Biochemist: What are we starting from, and how does it sit? I have a nanobody and its target, a bacterial CRM domain-containing protein, each numbered sequentially along its chain.

The target: MKQLKGSERTYLRGLAHHLKPVVIVGEQGITDKLIQATNEALDLHELIKVKFNSFKEQKKALAQEIEERTQSEMVGMIGHIAMFYRQQPDPKKRSIQLPKRSQEEAA

The starting nanobody: QLQLVESGGGLVQAGGSMRLSCAASRNVETDLVGWHRQAPGKQRELVAKILIVGTKYADSVKGRFTISRDNTKNTVYLQMNSLKVEDTAVYYCAAFDFKSGREYWGQGTQVTVSS

The two are predicted to dock like this:
Amino acid sequence: MKQLKGSERTYLRGLAHHLKPVVIVGEQGITDKLIQATNEALDLHELIKVKFNSFKEQKKALAQEIEERTQSEMVGMIGHIAMFYRQQPDPKKRSIQLPKRSQEEAA
Amino acid sequence: QLQLVESGGGLVQAGGSMRLSCAASRNVETDLVGWHRQAPGKQRELVAKILIVGTKYADSVKGRFTISRDNTKNTVYLQMNSLKVEDTAVYYCAAFDFKSGREYWGQGTQVTVSS
Repeated sequence: MKQLKGSERTYLRGLAHHLKPVVIVGEQGITDKLIQATNEALDLHELIKVKFNSFKEQKKALAQEIEERTQSEMVGMIGHIAMFYRQQPDPKKRSIQLPKRSQEEAA
Repeated sequence: QLQLVESGGGLVQAGGSMRLSCAASRNVETDLVGWHRQAPGKQRELVAKILIVGTKYADSVKGRFTISRDNTKNTVYLQMNSLKVEDTAVYYCAAFDFKSGREYWGQGTQVTVSS
């Protein structure tokens, strides 16, 4: 998956502004079941919010773990809520269209 | 603590329709809820799942089954149309509760499709 450009991150943060958190990291932390469910959430929504109800002091490290284990990209964090994006590989199933890059950009 | 109770199963002729209900003990809009099924002698398989407005279906039921949720009734539905004998199974409702990190299952409801 290609890394997001800064303009793409800004666009995604704007889209995420009105979303409710759908993933919650509670007292059990990041378990295999949480990662599996987060992967399924990313498959369904592409852009999700994760709320840290526990481990608030470690939230940046835990967000990095979520990125690595879900192959997603954190596009922002506000307070105890982080925003993650993973583009659906099937273009027909995408709900988010990133702003197009220049016309000369290769596919 | 989430309780799930399936209902609506029974006997139906091939080509018929049936709606399953999964009554939850609380709102499940932000839980990852799914319908699974298990035919005799087979492994349990995912049929459909829903989270907020996103849905996904197994290829074998796509176009015939629809998952939906009524948040005022805390109920997730599976509308099953154009039923085939191969759809005969015990259907289970399951939910992953992100807050507790736990997965919950109902007891199942039998669906039998006769030719």

Structural biologist: Every structure and binding outcome here is computed, and none is measured. The nanobody meets the target with all three CDR loops. Its Leu32, in CDR1, rests against a target helix at Ala37 and Glu40. In CDR2, Lys49 forms a salt bridge with target Glu40, Leu51 lies against target Ala41 and His45, and Ile52 touches target Val22. In CDR3, Phe96 and Phe98 cover a largely hydrophobic patch around target Leu34 and Ala37, Lys99 leans on target Ile24, and Glu103 pairs with target Lys33.

Biochemist: Call the best design so far the parent, with every replacement made in the nanobody. What does Lys49Trp + Gly54Tyr do?

Structural biologist: This candidate is expected to be a weaker binder. Tryptophan cannot keep the salt bridge to target Glu40, and tyrosine adds bulk where glycine grazes target Leu44 and His45. Either could hurt, but the candidate has no reliable pose, so its contacts are unknown.

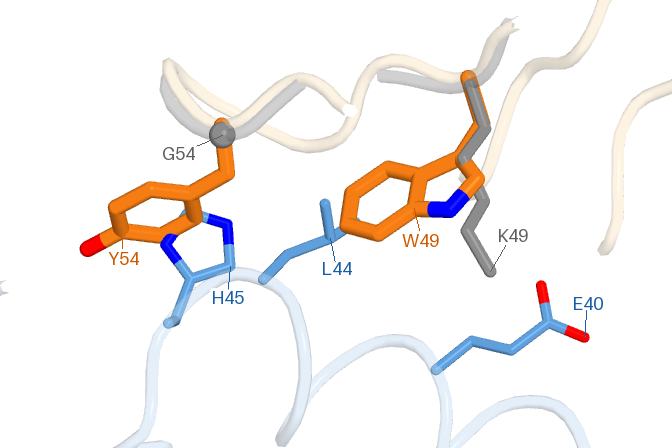
Lys49Trp + Gly54Tyr overlaid on the parent's pose, with old side chains gray, new ones orange, and target Glu40, Leu44 and His45 blue. In every panel, a dashed line is a polar contact in that particular model; a bond that most other predictions lack is treated as absent in the text.

Biochemist: What about Leu51Asp + Phe96Tyr?

Structural biologist: A weaker binder is expected, again without a dependable pose. Leu51 covers target Ala41 and His45, while Phe96 covers target Lys33, Leu34 and Ala37. Both replacements add polarity to packed positions, where shedding water may be costly.

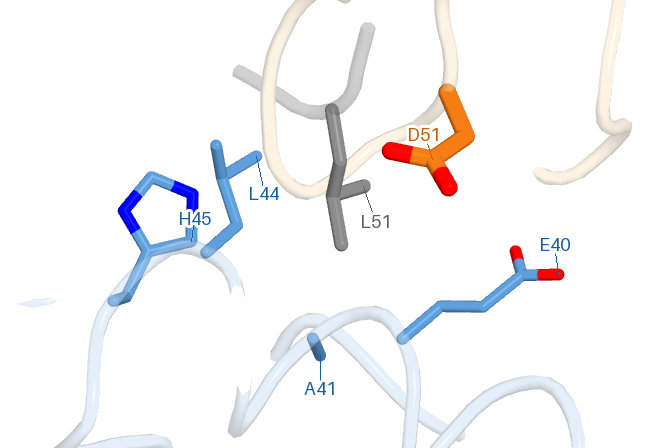
Leu51Asp beside target Glu40, Ala41, Leu44 and His45.

Biochemist: And Leu32Val by itself?

Structural biologist: It is expected to be a weaker binder. Valine is shorter than leucine and branches nearer the backbone, so it may fit less well against target Ala37 and Glu40. Its actual placement is uncertain.

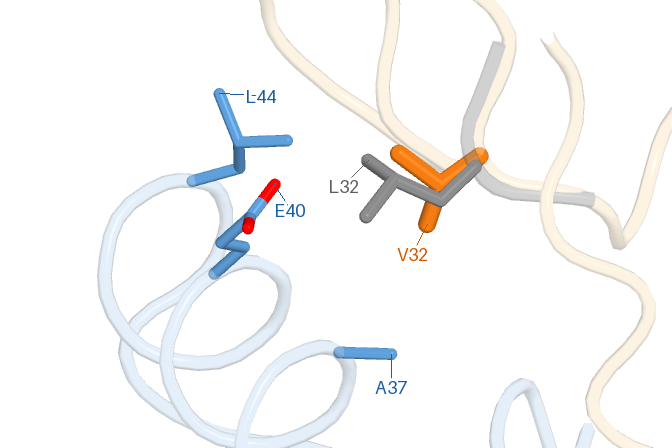
Leu32Val overlaid on the parent's pose, near target Ala37, Glu40 and Leu44.

Biochemist: How does Lys49Ser + Phe96Tyr fare?

Structural biologist: The prediction is a weaker binder. Serine lacks the reach and charge to pair with target Glu40, and tyrosine adds a hydroxyl to the ring beside target Leu34. No clear pose emerges, and either replacement could be responsible.

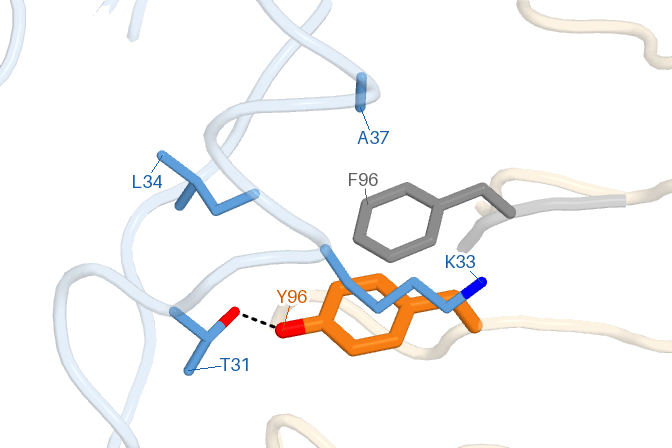
Phe96Tyr beside target Lys33, Leu34 and Ala37.

Biochemist: What happens with Thr30Tyr + Phe98Ile?

Structural biologist: That pair is expected to make a weaker binder. Thr30 only brushes target Val22, but Phe98 spreads across target Val22, Val23, Leu34 and Ala37. Isoleucine may cover that patch less fully than a flat ring, though the new contacts are unresolved.

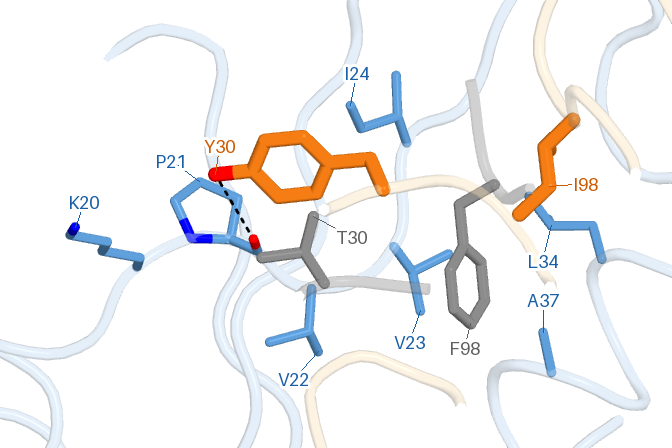
Thr30Tyr + Phe98Ile with target Val22, Val23, Leu34 and Ala37.

Biochemist: And Gly54Tyr + Phe98Ile?

Structural biologist: This too is expected to be a weaker binder, with no settled pose. Losing the ring over the hydrophobic patch is again a suspect, but so is crowding by tyrosine near target Leu44 and His45.

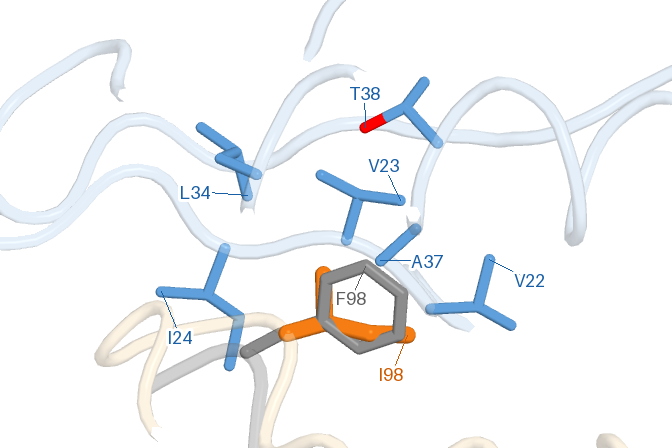
Phe98Ile overlaid on the parent's pose, near target Val22, Val23, Leu34 and Ala37.

Biochemist: What does Leu51Asn + Lys56Met give?

Structural biologist: A weaker binder, by prediction. Asparagine puts a polar amide where leucine meets target Ala41 and His45, whereas Lys56 only skims target Asp43 and Leu44. Lost leucine packing is plausible, but there is no trustworthy pose to confirm it.

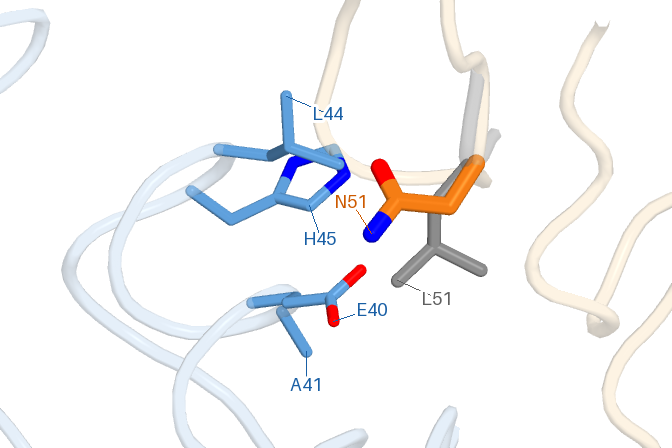
Leu51Asn overlaid on the parent's pose, near target Ala41 and His45.

Biochemist: How about Phe96Tyr + Glu103Ala?

Structural biologist: The candidate is expected to be a weaker binder. Both original residues engage target Lys33, one by packing and one by charge. Alanine cannot form that salt bridge, and where the tyrosine settles is unclear.

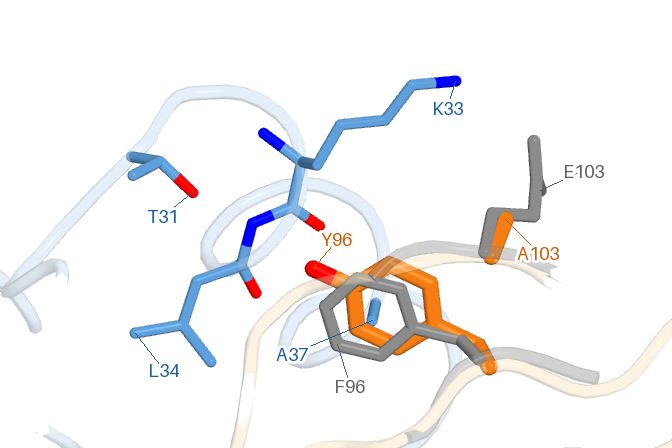
Phe96Tyr + Glu103Ala overlaid on the parent's pose, near target Lys33, Leu34 and Ala37.

Biochemist: And Thr30Asn + Gly54Thr?

Structural biologist: Expect a weaker binder, without a reliable pose. Thr30 barely reaches target Val22, and Gly54 is equally marginal at target Leu44 and His45, so the contacts don't explain this. Perhaps the loop needs glycine's backbone freedom.

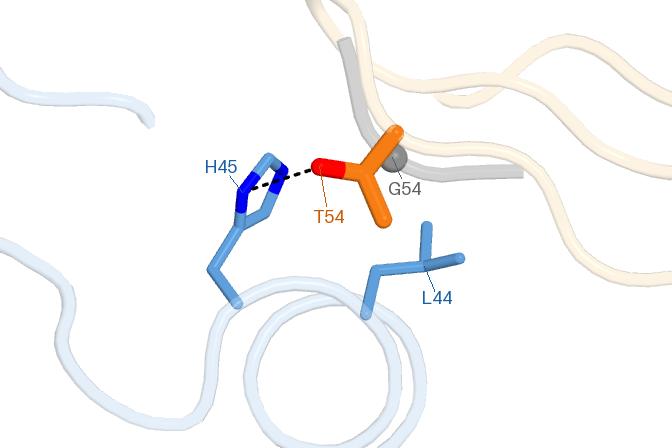
Gly54Thr beside target Leu44 and His45.

Biochemist: What comes of Leu51Phe + Phe96Tyr?

Structural biologist: It is predicted to be a weaker binder. Both side chains grow where the parent already lies against the target helix, at Ala41 and Ala37 respectively, so crowding is possible, though the pose is uncertain. Phe96Tyr has not appeared alone, so its own effect is unknown.

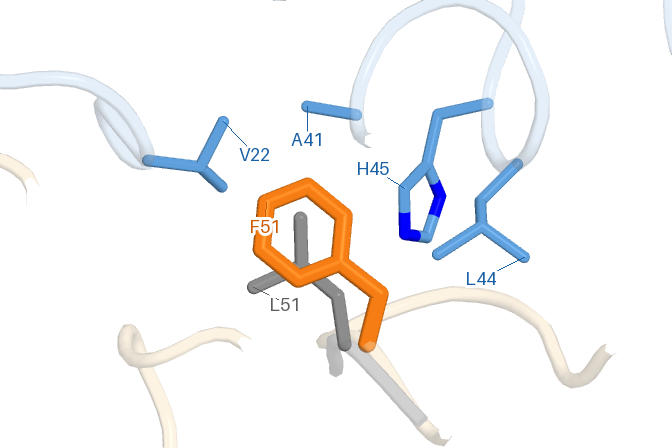
Leu51Phe overlaid on the parent's pose, near target Ala41, Leu44 and His45.

Biochemist: What about Ile52His + Phe98Tyr?

Structural biologist: A weaker binder is expected here. Ile52 and Phe98 both touch target Val22, and their more polar replacements may suit that greasy surface poorly. The candidate cannot be placed with confidence.

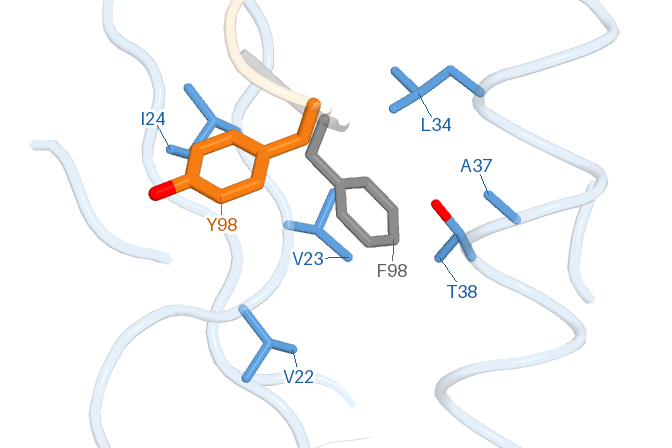
Phe98Tyr overlaid on the parent's pose, near target Val22, Val23, Leu34 and Ala37.

Biochemist: And Val53Asp + Lys99Gln?

Structural biologist: This candidate is expected to be a much stronger binder, and it becomes the parent. Asp53 grazes target His45 as valine does, and Gln99 keeps the packing against target Ile24, so the contacts don't explain the gain. Both replacements lower the nanobody's net charge, which might suit a target rich in lysine, but neither can take the credit alone.

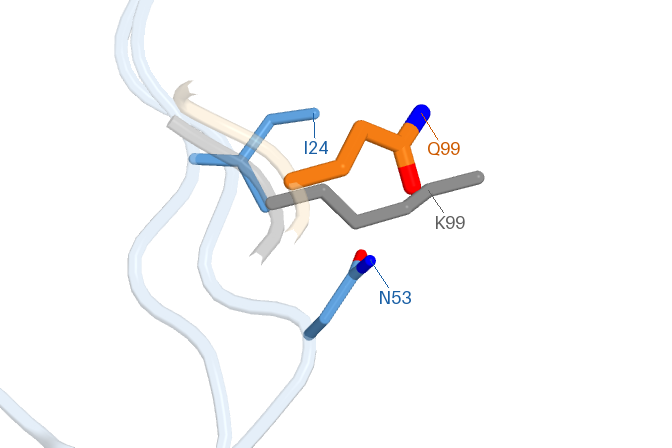
Lys99Gln beside target Ile24 and Asn53.

Biochemist: How does Asp31Tyr + Leu32His fare on that parent?

Structural biologist: A stronger binder is expected, and both replacements carry forward. Position 31 has no steady target contact before or after, while His32 keeps target Ala37 and lets go of target Glu40.

The pose also shifts. Nanobody Leu51 leaves target Ala41 and His45, and nanobody Asp53 takes over the packing and backbone hydrogen bond with that histidine. Nanobody Lys56 now rests against target Glu40. The benefit may come from this reseating of CDR2, even though the replacements are in CDR1.

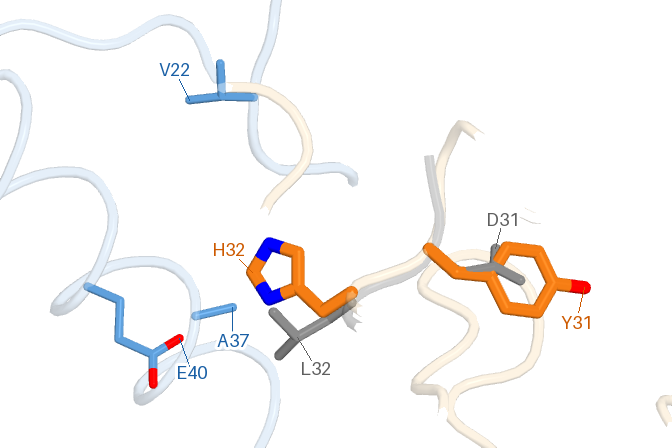
Asp31Tyr + Leu32His near target Val22, Ala37 and Glu40, with the old binder overlaid on the new pose.

Biochemist: What does His32Ala + Asp53Leu do?

Structural biologist: It is expected to be a much weaker binder, with no dependable pose. Alanine offers target Ala37 less surface than histidine, and leucine removes the negative charge beside target His45. A backbone hydrogen bond could survive a side-chain swap, but only if the loop stays in place.

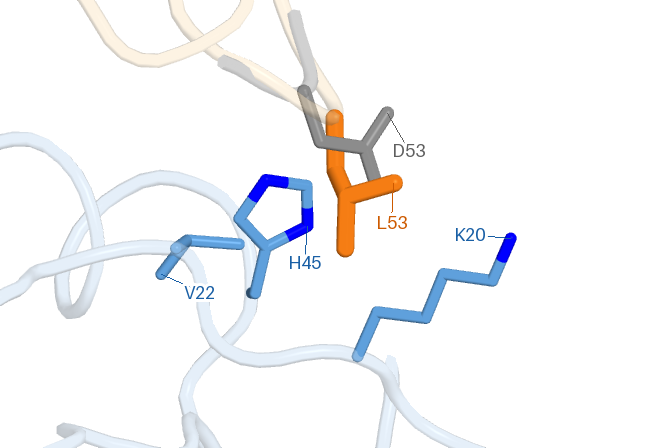
Asp53Leu beside target Lys20, Val22 and His45.

Biochemist: And Gly54Ser + Thr55Met?

Structural biologist: The prediction is a much weaker binder. Both original residues merely brush target Leu44, and the new pose is unresolved, so contacts offer little explanation. Every candidate replacing Gly54 fares worse, which suggests a role in loop shape, although each carries another replacement too.

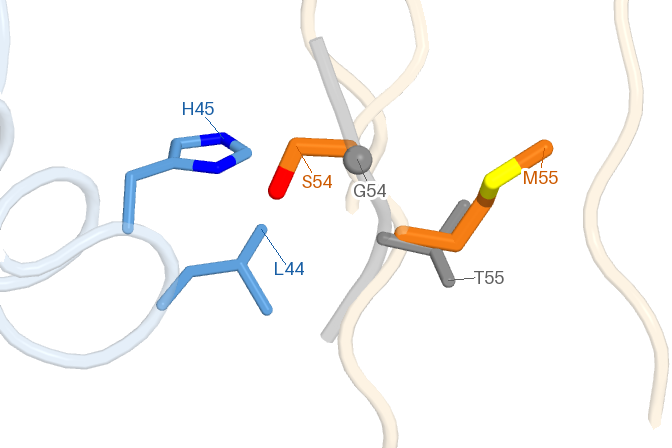
Gly54Ser + Thr55Met overlaid on the parent's pose, near target Leu44 and His45.

Biochemist: What about His32Leu + Asp53Leu?

Structural biologist: A much weaker binder is expected, again with no clear pose. The parent's contacts with target Ala37 and His45 are both at stake. Leucine at 32 is tolerated in the previous parent, so suspicion leans toward losing Asp53, but this pair doesn't isolate it.

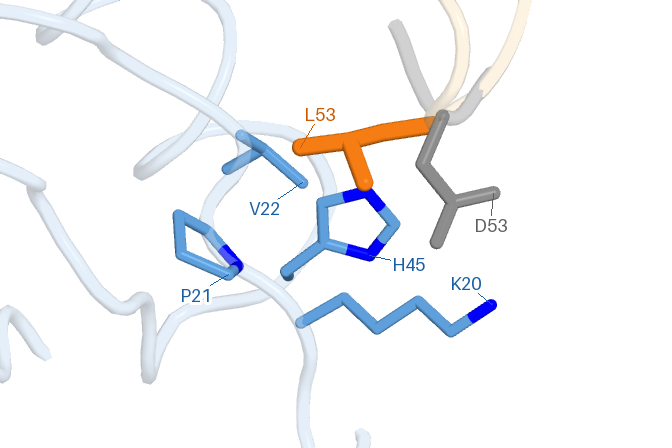
Asp53Leu overlaid on the parent's pose, near target Lys20, Val22 and His45.

Biochemist: How does Arg102Asn fare?

Structural biologist: It is expected to be a stronger binder and becomes the parent. Arg102, in CDR3, has no steady target contact, whereas asparagine hydrogen-bonds to target Gln28. Nanobody Ser100 also gains a backbone hydrogen bond to that glutamine. The short amide, able both to donate and to accept, probably helps the loop settle there.

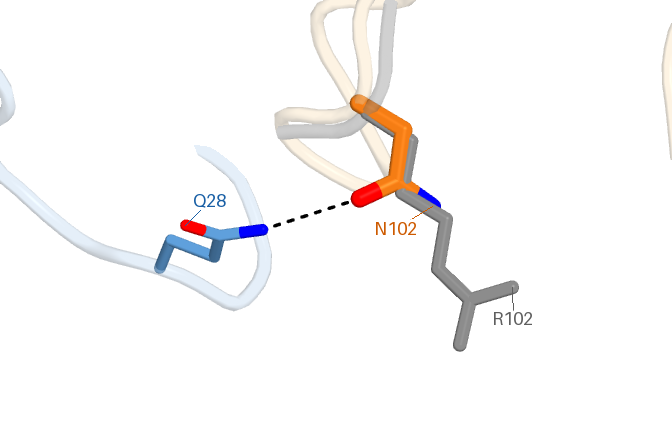
Arg102Asn beside target Gln28.

Biochemist: Which design is best overall?

Structural biologist: The one carrying Asp31Tyr + Leu32His + Val53Asp + Lys99Gln + Arg102Asn. It is expected to be a much stronger binder than the start, and its interface is predicted with confidence.

Its sequence: QLQLVESGGGLVQAGGSMRLSCAASRNVETYHVGWHRQAPGKQRELVAKILIDGTKYADSVKGRFTISRDNTKNTVYLQMNSLKVEDTAVYYCAAFDFQSGNEYWGQGTQVTVSS

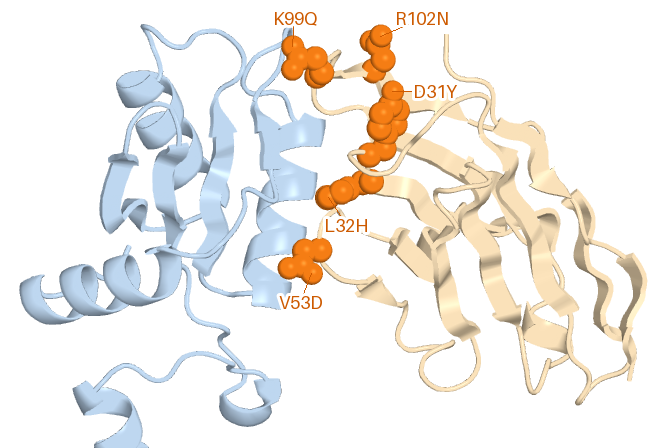
The final complex, with the target pale blue, the binder pale orange and side chains that differ from the start as orange spheres.

Biochemist: So what does this target want from a binder?

Structural biologist: The predictions favor a hydrophobic center with polar contacts around it. In the center, keep the nanobody's aromatic Phe98 over target Val23, Ile24, Leu34 and Ala37, its Phe96 against target Lys33, and its aliphatic Ile52 on target Val22. Nanobody His32 and Leu51 add packing against target Ala37 and Glu40, respectively.

Along the target helix, they favor complementary charges: nanobody Lys49 and Lys56 for target Glu40, and nanobody Glu103 for target Lys33. At the edges, they favor aspartate at nanobody position 53, beside target His45, and amides in CDR3. In the final model, nanobody Gln99 hydrogen-bonds to target Asn53 and, backbone to backbone, to target Glu27, while nanobody Ser100 and Asn102 engage target Gln28.

They disfavor valine at nanobody position 32, along with candidates that remove the salt bridges, alter either phenylalanine, replace Leu51, Ile52 or Gly54, or put leucine at 53. Apart from the valine, those warnings come from paired replacements, so each is less certain for a single position.